The nanobody in this study covers a patch of BetI, a transcriptional regulator from a Paracoccaceae bacterium, where a helix runs into a loop. Aromatic side chains lie in the middle, with charged and polar ones around them.

Target: MFETMRHLLRILRATHKQYLEFAFHPKDRLLAIFDAHFDPKFFTPQHCSFWVQFWSVAPYSAHLERLHRINQSRVKSHFHAELAPLVPAPFCETMRRILQSYLDGVWLSVAQSDREMDPQHARQEARVLIELVLSKEFGGSI

Starting nanobody: DVQLQASGGGSVQAGGSLRLSCVASQNISGIYHLGWYRQVPGSQRERVALIDGTTTKYAGSVEGRFTISRDNAKNSIYLQMNNLKPEDSAVYYCRALEGDDYWGQGTQVTVSS

In silico complex, binder last:
Amino acid sequence: MFETMRHLLRILRATHKQYLEFAFHPKDRLLAIFDAHFDPKFFTPQHCSFWVQFWSVAPYSAHLERLHRINQSRVKSHFHAELAPLVPAPFCETMRRILQSYLDGVWLSVAQSDREMDPQHARQEARVLIELVLSKEFGGSI
Amino acid sequence: DVQLQASGGGSVQAGGSLRLSCVASQNISGIYHLGWYRQVPGSQRERVALIDGTTTKYAGSVEGRFTISRDNAKNSIYLQMNNLKPEDSAVYYCRALEGDDYWGQGTQVTVSS
């Protein structure tokens, strides 16, 4: 499991860089995090199920728990970097938590599905969520 | 596996127009990330015009002069380039990103003053 997770994390980082090359503006860069996670290489019941298994066992293995913490810190940093130009500093961590919880929840749903989910549908939902989070009337517009 | 064939480059005078075409070997109607990039020798490849689903976006240097479009029936991506300038001279590459990263072979655009 450990070496497989390290390999998948390297591929996910490379995939994220590819989607960043389609981004002109800060909002596009934020969308690229979702595009990488919804890429056909990762957005499958098999891959998402493997991640759910990793989440369940990581607390009980020092090596996997460390790898999980490193990955969580890296994903948090990616979201923070892209949110910083888009939202006031006091809201950045709250917005990051909302977006990352959605992302994790989508992967959990795919892992539990008996059919593949359409990545384009998931991307469209992510765009809607990002627009809501970036509303200048955040907290009052929802 | 997607193969992209770029064409429509050539030499024009400043103020002229060109239309670039990129034909895909497979149906592109499901591909969300399509684009045109350009590269001048000795420089990094730069973004020119991009499609992200139904949204189009442009580099500031080409906005208002260039138009990206797609024709799913013809499996094609286009770049209409108007009011060309010498600084637009480059090799132009089309791109499709879906699972894997696909690039066209490039087409040369040369704009003389």

Nothing here is measured: structures and outcomes alike are computed predictions. Residues are numbered sequentially along each chain, without antibody conventions. Every change is made to the binder's current lead, initially the starting nanobody.

## Mutant 1: H33Y and K57D

His33 in CDR1 rests against the target's Tyr19 and Phe22 and hydrogen-bonds to Asp35. Lys57 in CDR2 touches the target's Phe24 and forms a salt bridge with Asp28. In this model, the changes leave the binder far worse at binding. No reliable pose emerges. Placing an acid opposite Asp28 could cause repulsion, but either change may be responsible.

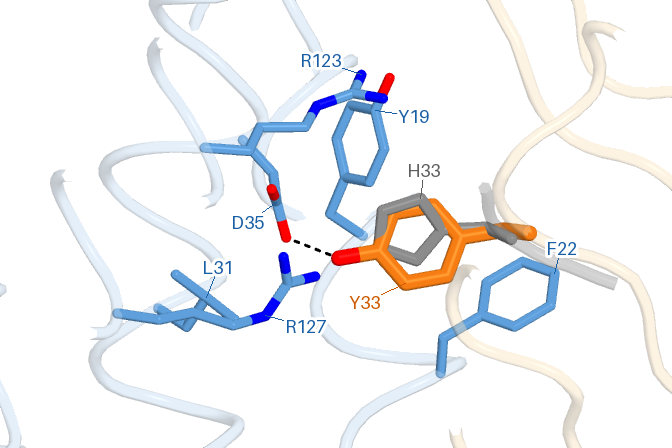
H33Y near the target's Tyr19, Phe22 and Asp35, with the old side chain gray, the new one orange and target residues blue. The close-ups each come from a single predicted structure, whose polar contacts are dashed; some don't hold up in repeat predictions, and the text doesn't count them.

## Mutant 2: H33Y and L97A

H33Y now accompanies a change to Leu97 in CDR3, which lies against the target's Gln18, Tyr19 and Phe22. Predicted binding is sharply down, with no trustworthy placement of the binder. Alanine would give up hydrophobic contact, though its effect cannot be separated from the tyrosine's.

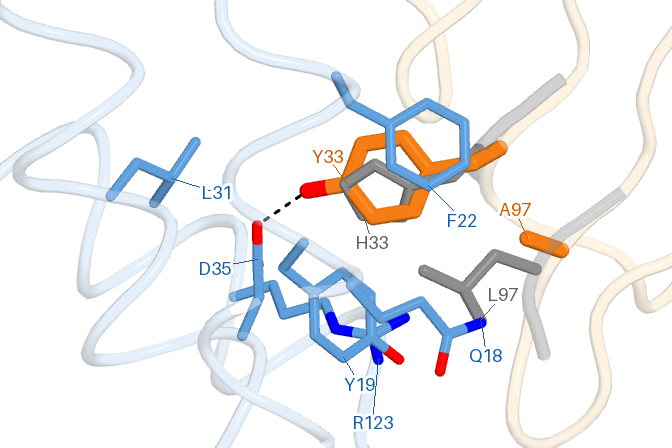
H33Y and L97A with the target's Gln18, Tyr19, Phe22 and Asp35.

## Mutant 3: L50F and K57T

Leu50 in CDR2 contacts the target's Phe22 and Phe24, while Lys57 pairs with the target's Asp28. These changes have a roughly neutral influence on predicted binding, so the lead stays. Phe50 meets both rings, and Thr57 keeps only Phe24. The binder's Glu98 gains a salt bridge to the target's Arg123, perhaps offsetting the one lost.

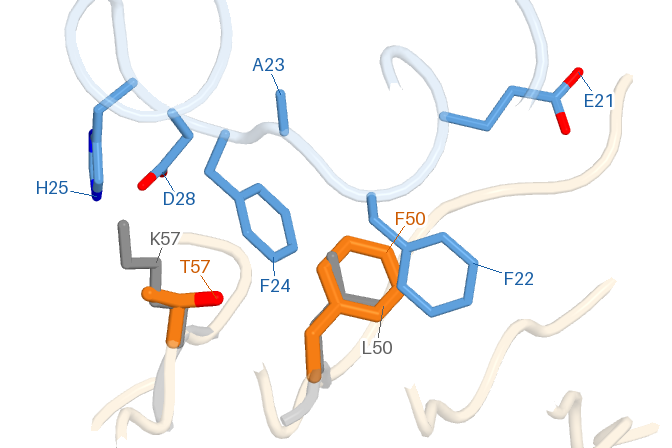
L50F and K57T with the target's Phe22, Phe24 and Asp28.

## Mutant 4: L50V

Leu50, against the target's two phenylalanines, is shortened to valine. The modelled hold is tighter, and this becomes the current lead. Val50 still reaches both rings. The binder's framework Arg47 gains a hydrogen bond to the target's Leu20 backbone, while Gly30 loses one to the target's Gln120. The binder may settle differently, since the neutral result with Phe50 argues against a simple size rule.

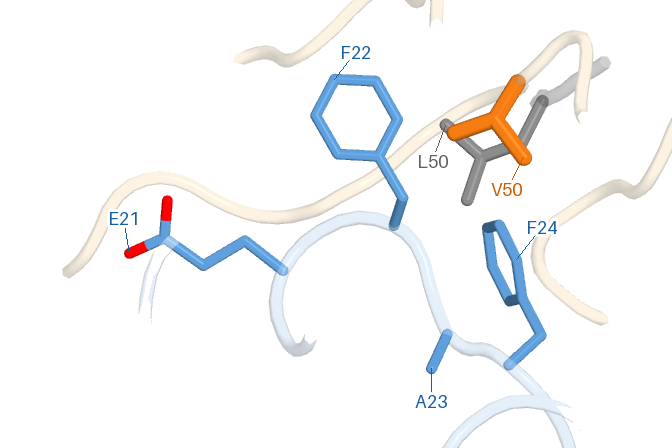
L50V with the target's Phe22 and Phe24.

## Mutant 5: L34T

Leu34 in CDR1 only grazes the target's Phe22. In this model, threonine leaves binding about the same, and the change is set aside. Thr34 is equally peripheral. The target's Arg123 trades the binder's Tyr32 and Asp52 for Glu98 as its polar partner, possibly an even exchange.

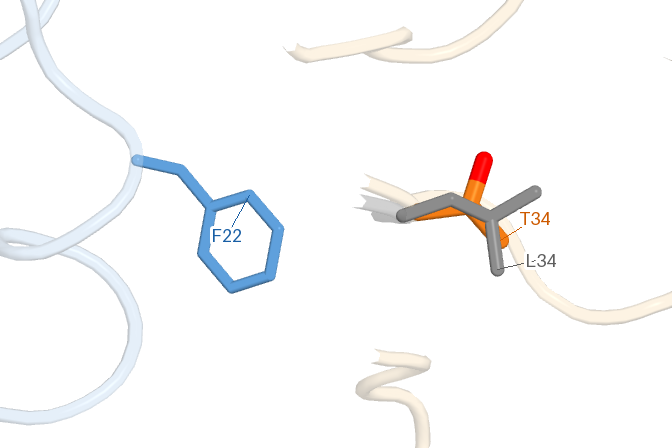
L34T beside the target's Phe22.

## Mutant 6: R95Y and G99W

In CDR3, Arg95 touches the target's Phe22 and forms a salt bridge with Glu21. The Gly99 backbone hydrogen-bonds to the target's Asp39 and Lys41. The computed call is that binding falls steeply, and no dependable pose is found. Tyrosine cannot supply the charge, and tryptophan may crowd a close backbone approach.

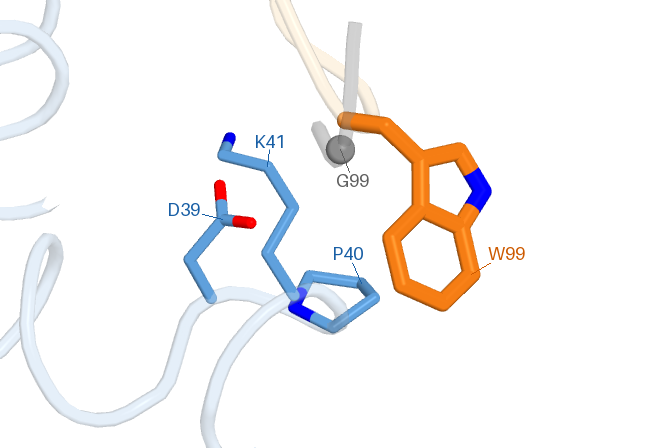
G99W laid onto the earlier design's pose, near the target's Asp39, Pro40 and Lys41.

## Mutant 7: Y32H and D52N

Tyr32 in CDR1 touches the target's Gln120 and hydrogen-bonds to Arg123. Asp52 in CDR2 also pairs with that arginine, but sits near the target's like-charged Asp28. Together, the changes favor predicted binding and join the lead. His32 hydrogen-bonds to Gln120, Asn52 bonds to the target's Phe22 backbone, and the binder's Glu98 takes over Arg123. Relief of acid-to-acid repulsion may contribute, although neither change is tested alone.

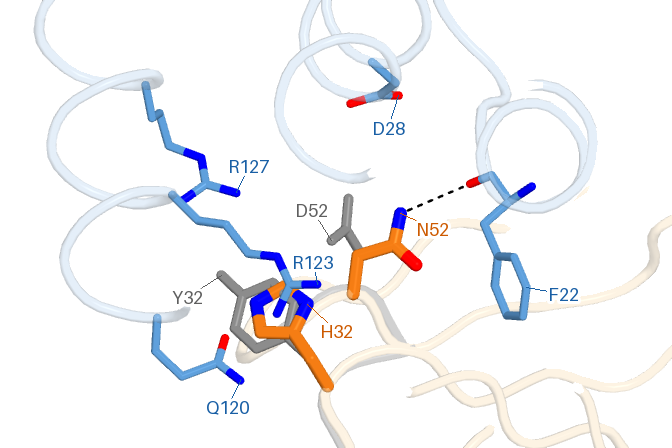
Y32H and D52N with the target's Phe22, Asp28, Gln120 and Arg123.

## Mutant 8: H32Y and V50L

His32, bonded to the target's Gln120, and Val50, against its phenylalanines, revert to their starting residues. The predicted grip is looser, so the lead stands. Tyr32 bonds to the target's Arg127 instead, while Leu50 meets the same rings. Asn52 apparently cannot sustain the gains by itself.

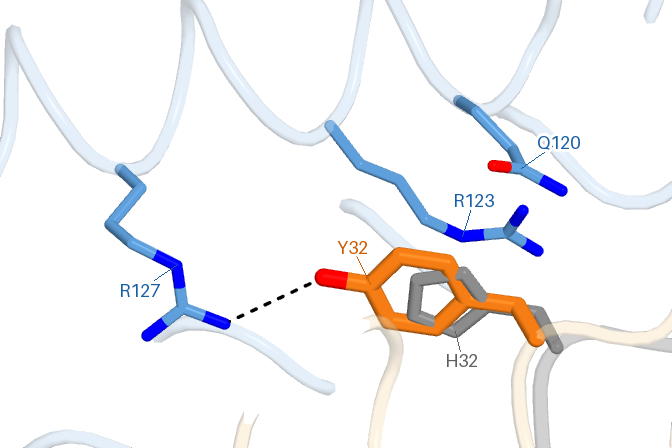
H32Y with the target's Gln120, Arg123 and Arg127.

## Mutant 9: K57Y

Lys57 now lies along the target's Phe24 and His25, still paired with Asp28. With tyrosine, the model shows a worse binder. Tyr57 touches all three, but offers Asp28 only a hydrogen bond, and the binder's Glu98 loses its salt bridge to the target's Arg123. Losing both charge pairs may explain the drop; the neutral Thr57 mutant lost one but gained the other.

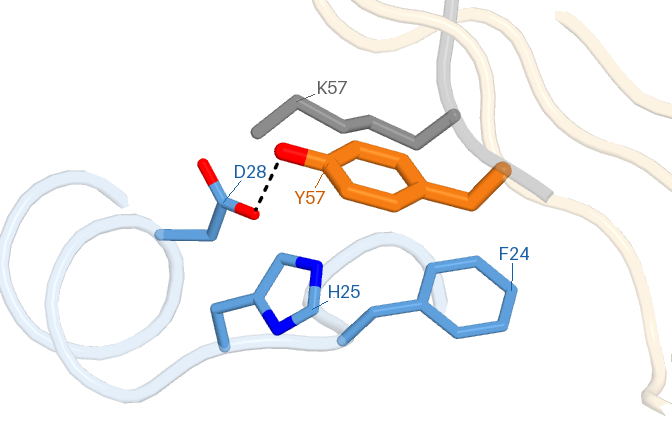
K57Y with the target's Phe24, His25 and Asp28.

## Mutant 10: R95Y and G99W

This pair returns on the updated lead, where Arg95 still holds the target's Glu21 and Gly99 bonds to its Asp39 and Lys41. Predicted binding is far down, again without a credible pose. The intervening changes do not appear to compensate for disturbing CDR3.

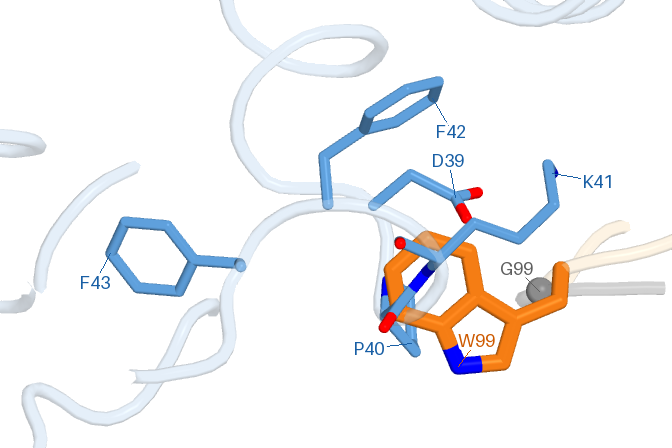
G99W laid onto the earlier design's pose, near the target's Asp39 through Phe43.

## Mutant 11: L34T and A59L

Leu34 skims the target's Phe22, and Ala59 in CDR2 touches its Phe24. The pair favors binding in the prediction and enters the lead. Leu59 offers Phe24 more hydrophobic surface, while Thr34 remains marginal. The binder's Arg47 now touches Phe22 and moves its hydrogen bond from the target's Leu20 backbone to Glu21's. Better coverage of the rings is a plausible reason.

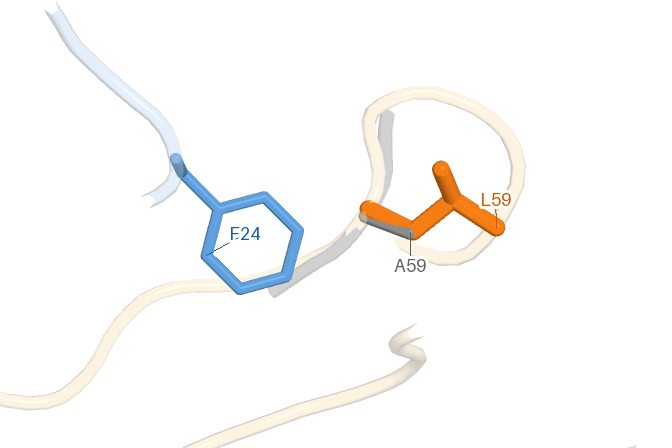
A59L with the target's Phe24.

## Mutant 12: T34L

Thr34, hardly in contact with the target's Phe22, reverts to leucine. The computed hold is much looser. Leu34 is just as peripheral, yet the binder's Arg47, Leu59 and Glu98 lose contacts with the target's Phe22, Phe24 and Arg123, respectively. Position 34 probably acts indirectly and depends on its neighbors, since the same residues were interchangeable before Leu59, His32 and Asn52 arrived.

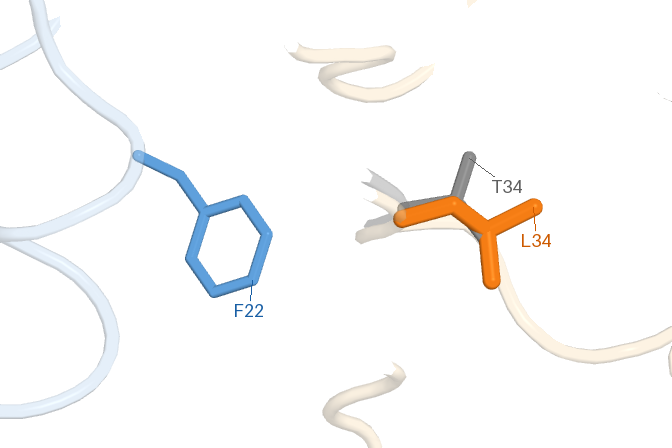
T34L beside the target's Phe22.

## Mutant 13: V50W and L97V

Val50 contacts the target's Phe22 and Phe24, and Leu97 its Gln18, Tyr19 and Phe22. In this model, the mutant binds far worse and has no convincing pose. Tryptophan may be too bulky, valine too short, or both.

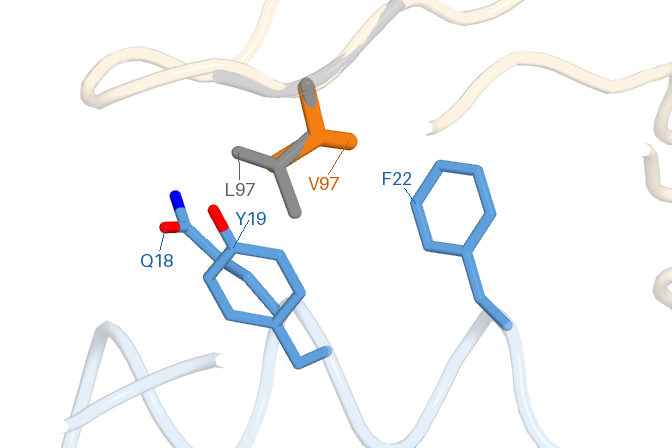
L97V laid onto the earlier design's pose, near the target's Gln18, Tyr19 and Phe22.

## Mutant 14: E98L

Glu98 in CDR3 rests on the target's Pro40 and forms a salt bridge with Arg123. The call for leucine is that predicted binding drops sharply. Leu98 keeps Pro40 but cannot pair with the arginine, which now hydrogen-bonds to the binder's Asn52. The binder's Arg47 and Leu59 also lose ring contacts, suggesting that the salt bridge steadies the whole pose.

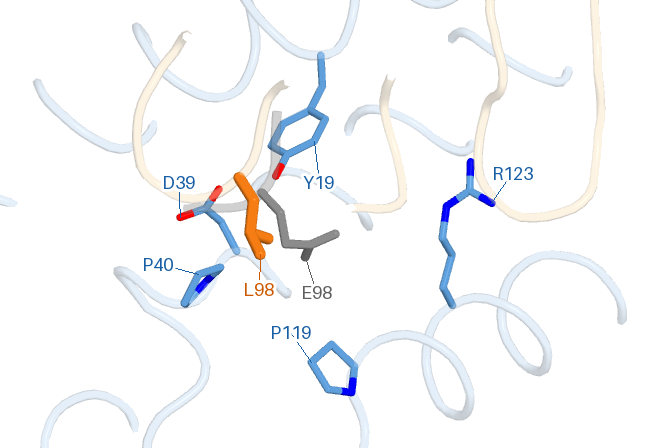
E98L with the target's Pro40 and Arg123.

## Mutant 15: H33Y

His33, which touches the target's Tyr19 and Phe22 and bonds to Asp35, is changed alone. Tyrosine disfavors predicted binding. It keeps all three partners, and CDR1 gains hydrogen bonds to the target's Gln120, but the binder's Asn52 loses its bond to the Phe22 backbone. The larger ring may shift the binder, though the contacts do not fully explain the decline.

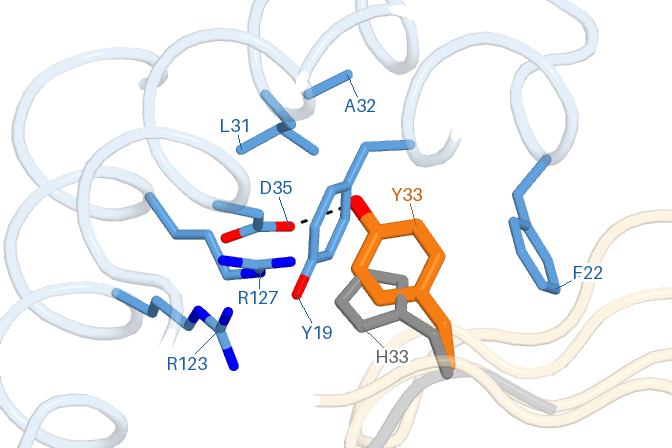
H33Y with the target's Tyr19, Phe22 and Asp35.

## Mutant 16: T34I and R95Y

Thr34 brushes the target's Phe22, while Arg95 touches that ring and pairs with Glu21. The modelled hold is far looser, with no reliable pose. Every mutant containing R95Y fares this way, casting suspicion on the lost salt bridge, but that change is never isolated.

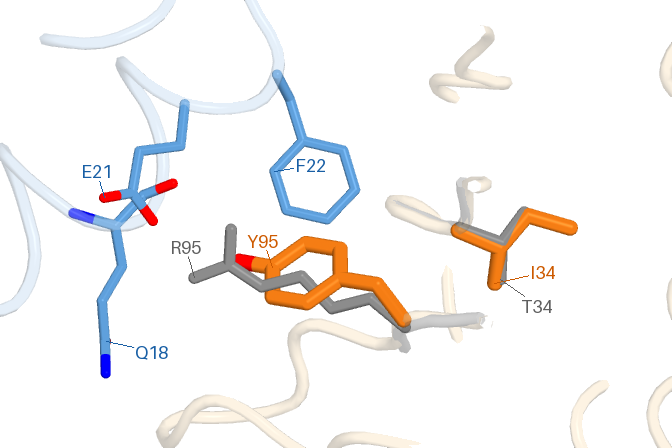
R95Y and T34I laid onto the earlier design's pose, near the target's Gln18, Glu21 and Phe22.

## What this target wants

The best design is mutant 11, carrying Y32H, L34T, L50V, D52N and A59L. It is predicted to bind far better than the start, with a confidently modelled interface.

Final nanobody: DVQLQASGGGSVQAGGSLRLSCVASQNISGIHHTGWYRQVPGSQRERVAVINGTTTKYLGSVEGRFTISRDNAKNSIYLQMNNLKPEDSAVYYCRALEGDDYWGQGTQVTVSS

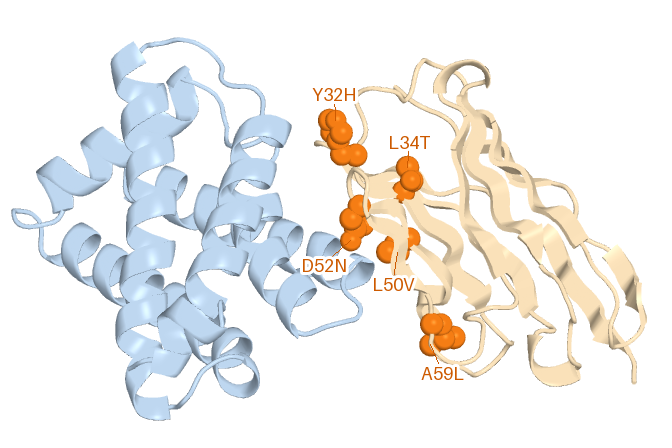
The final complex, with the target pale blue, the binder pale orange and side chains that differ from the start as orange spheres.

The predictions favor covering the target's Tyr19, Phe22 and Phe24 with moderately sized side chains: the binder's His33, Val50, Leu59 and Leu97. Around them, they favor complementary charges, with the binder's Arg95, Lys57 and Glu98 facing the target's Glu21, Asp28 and Arg123.

The binder's Tyr37, Arg47 and neutral Asn52 hydrogen-bond to the target's backbone, while Gly99 lies close to its Asp39 and Lys41. The favored design also puts histidine at binder position 32, beside the target's Gln120, and keeps the small, polar Thr34 alongside Leu59.

The clearest things to avoid in this design, by these predictions, are leucine at binder positions 34 or 98 and tyrosine at 33 or 57. Bulky aromatics at 95 or 99, tryptophan at 50, a shorter residue at 97 and an acid at 57 are also suspect, though each appears only alongside another change.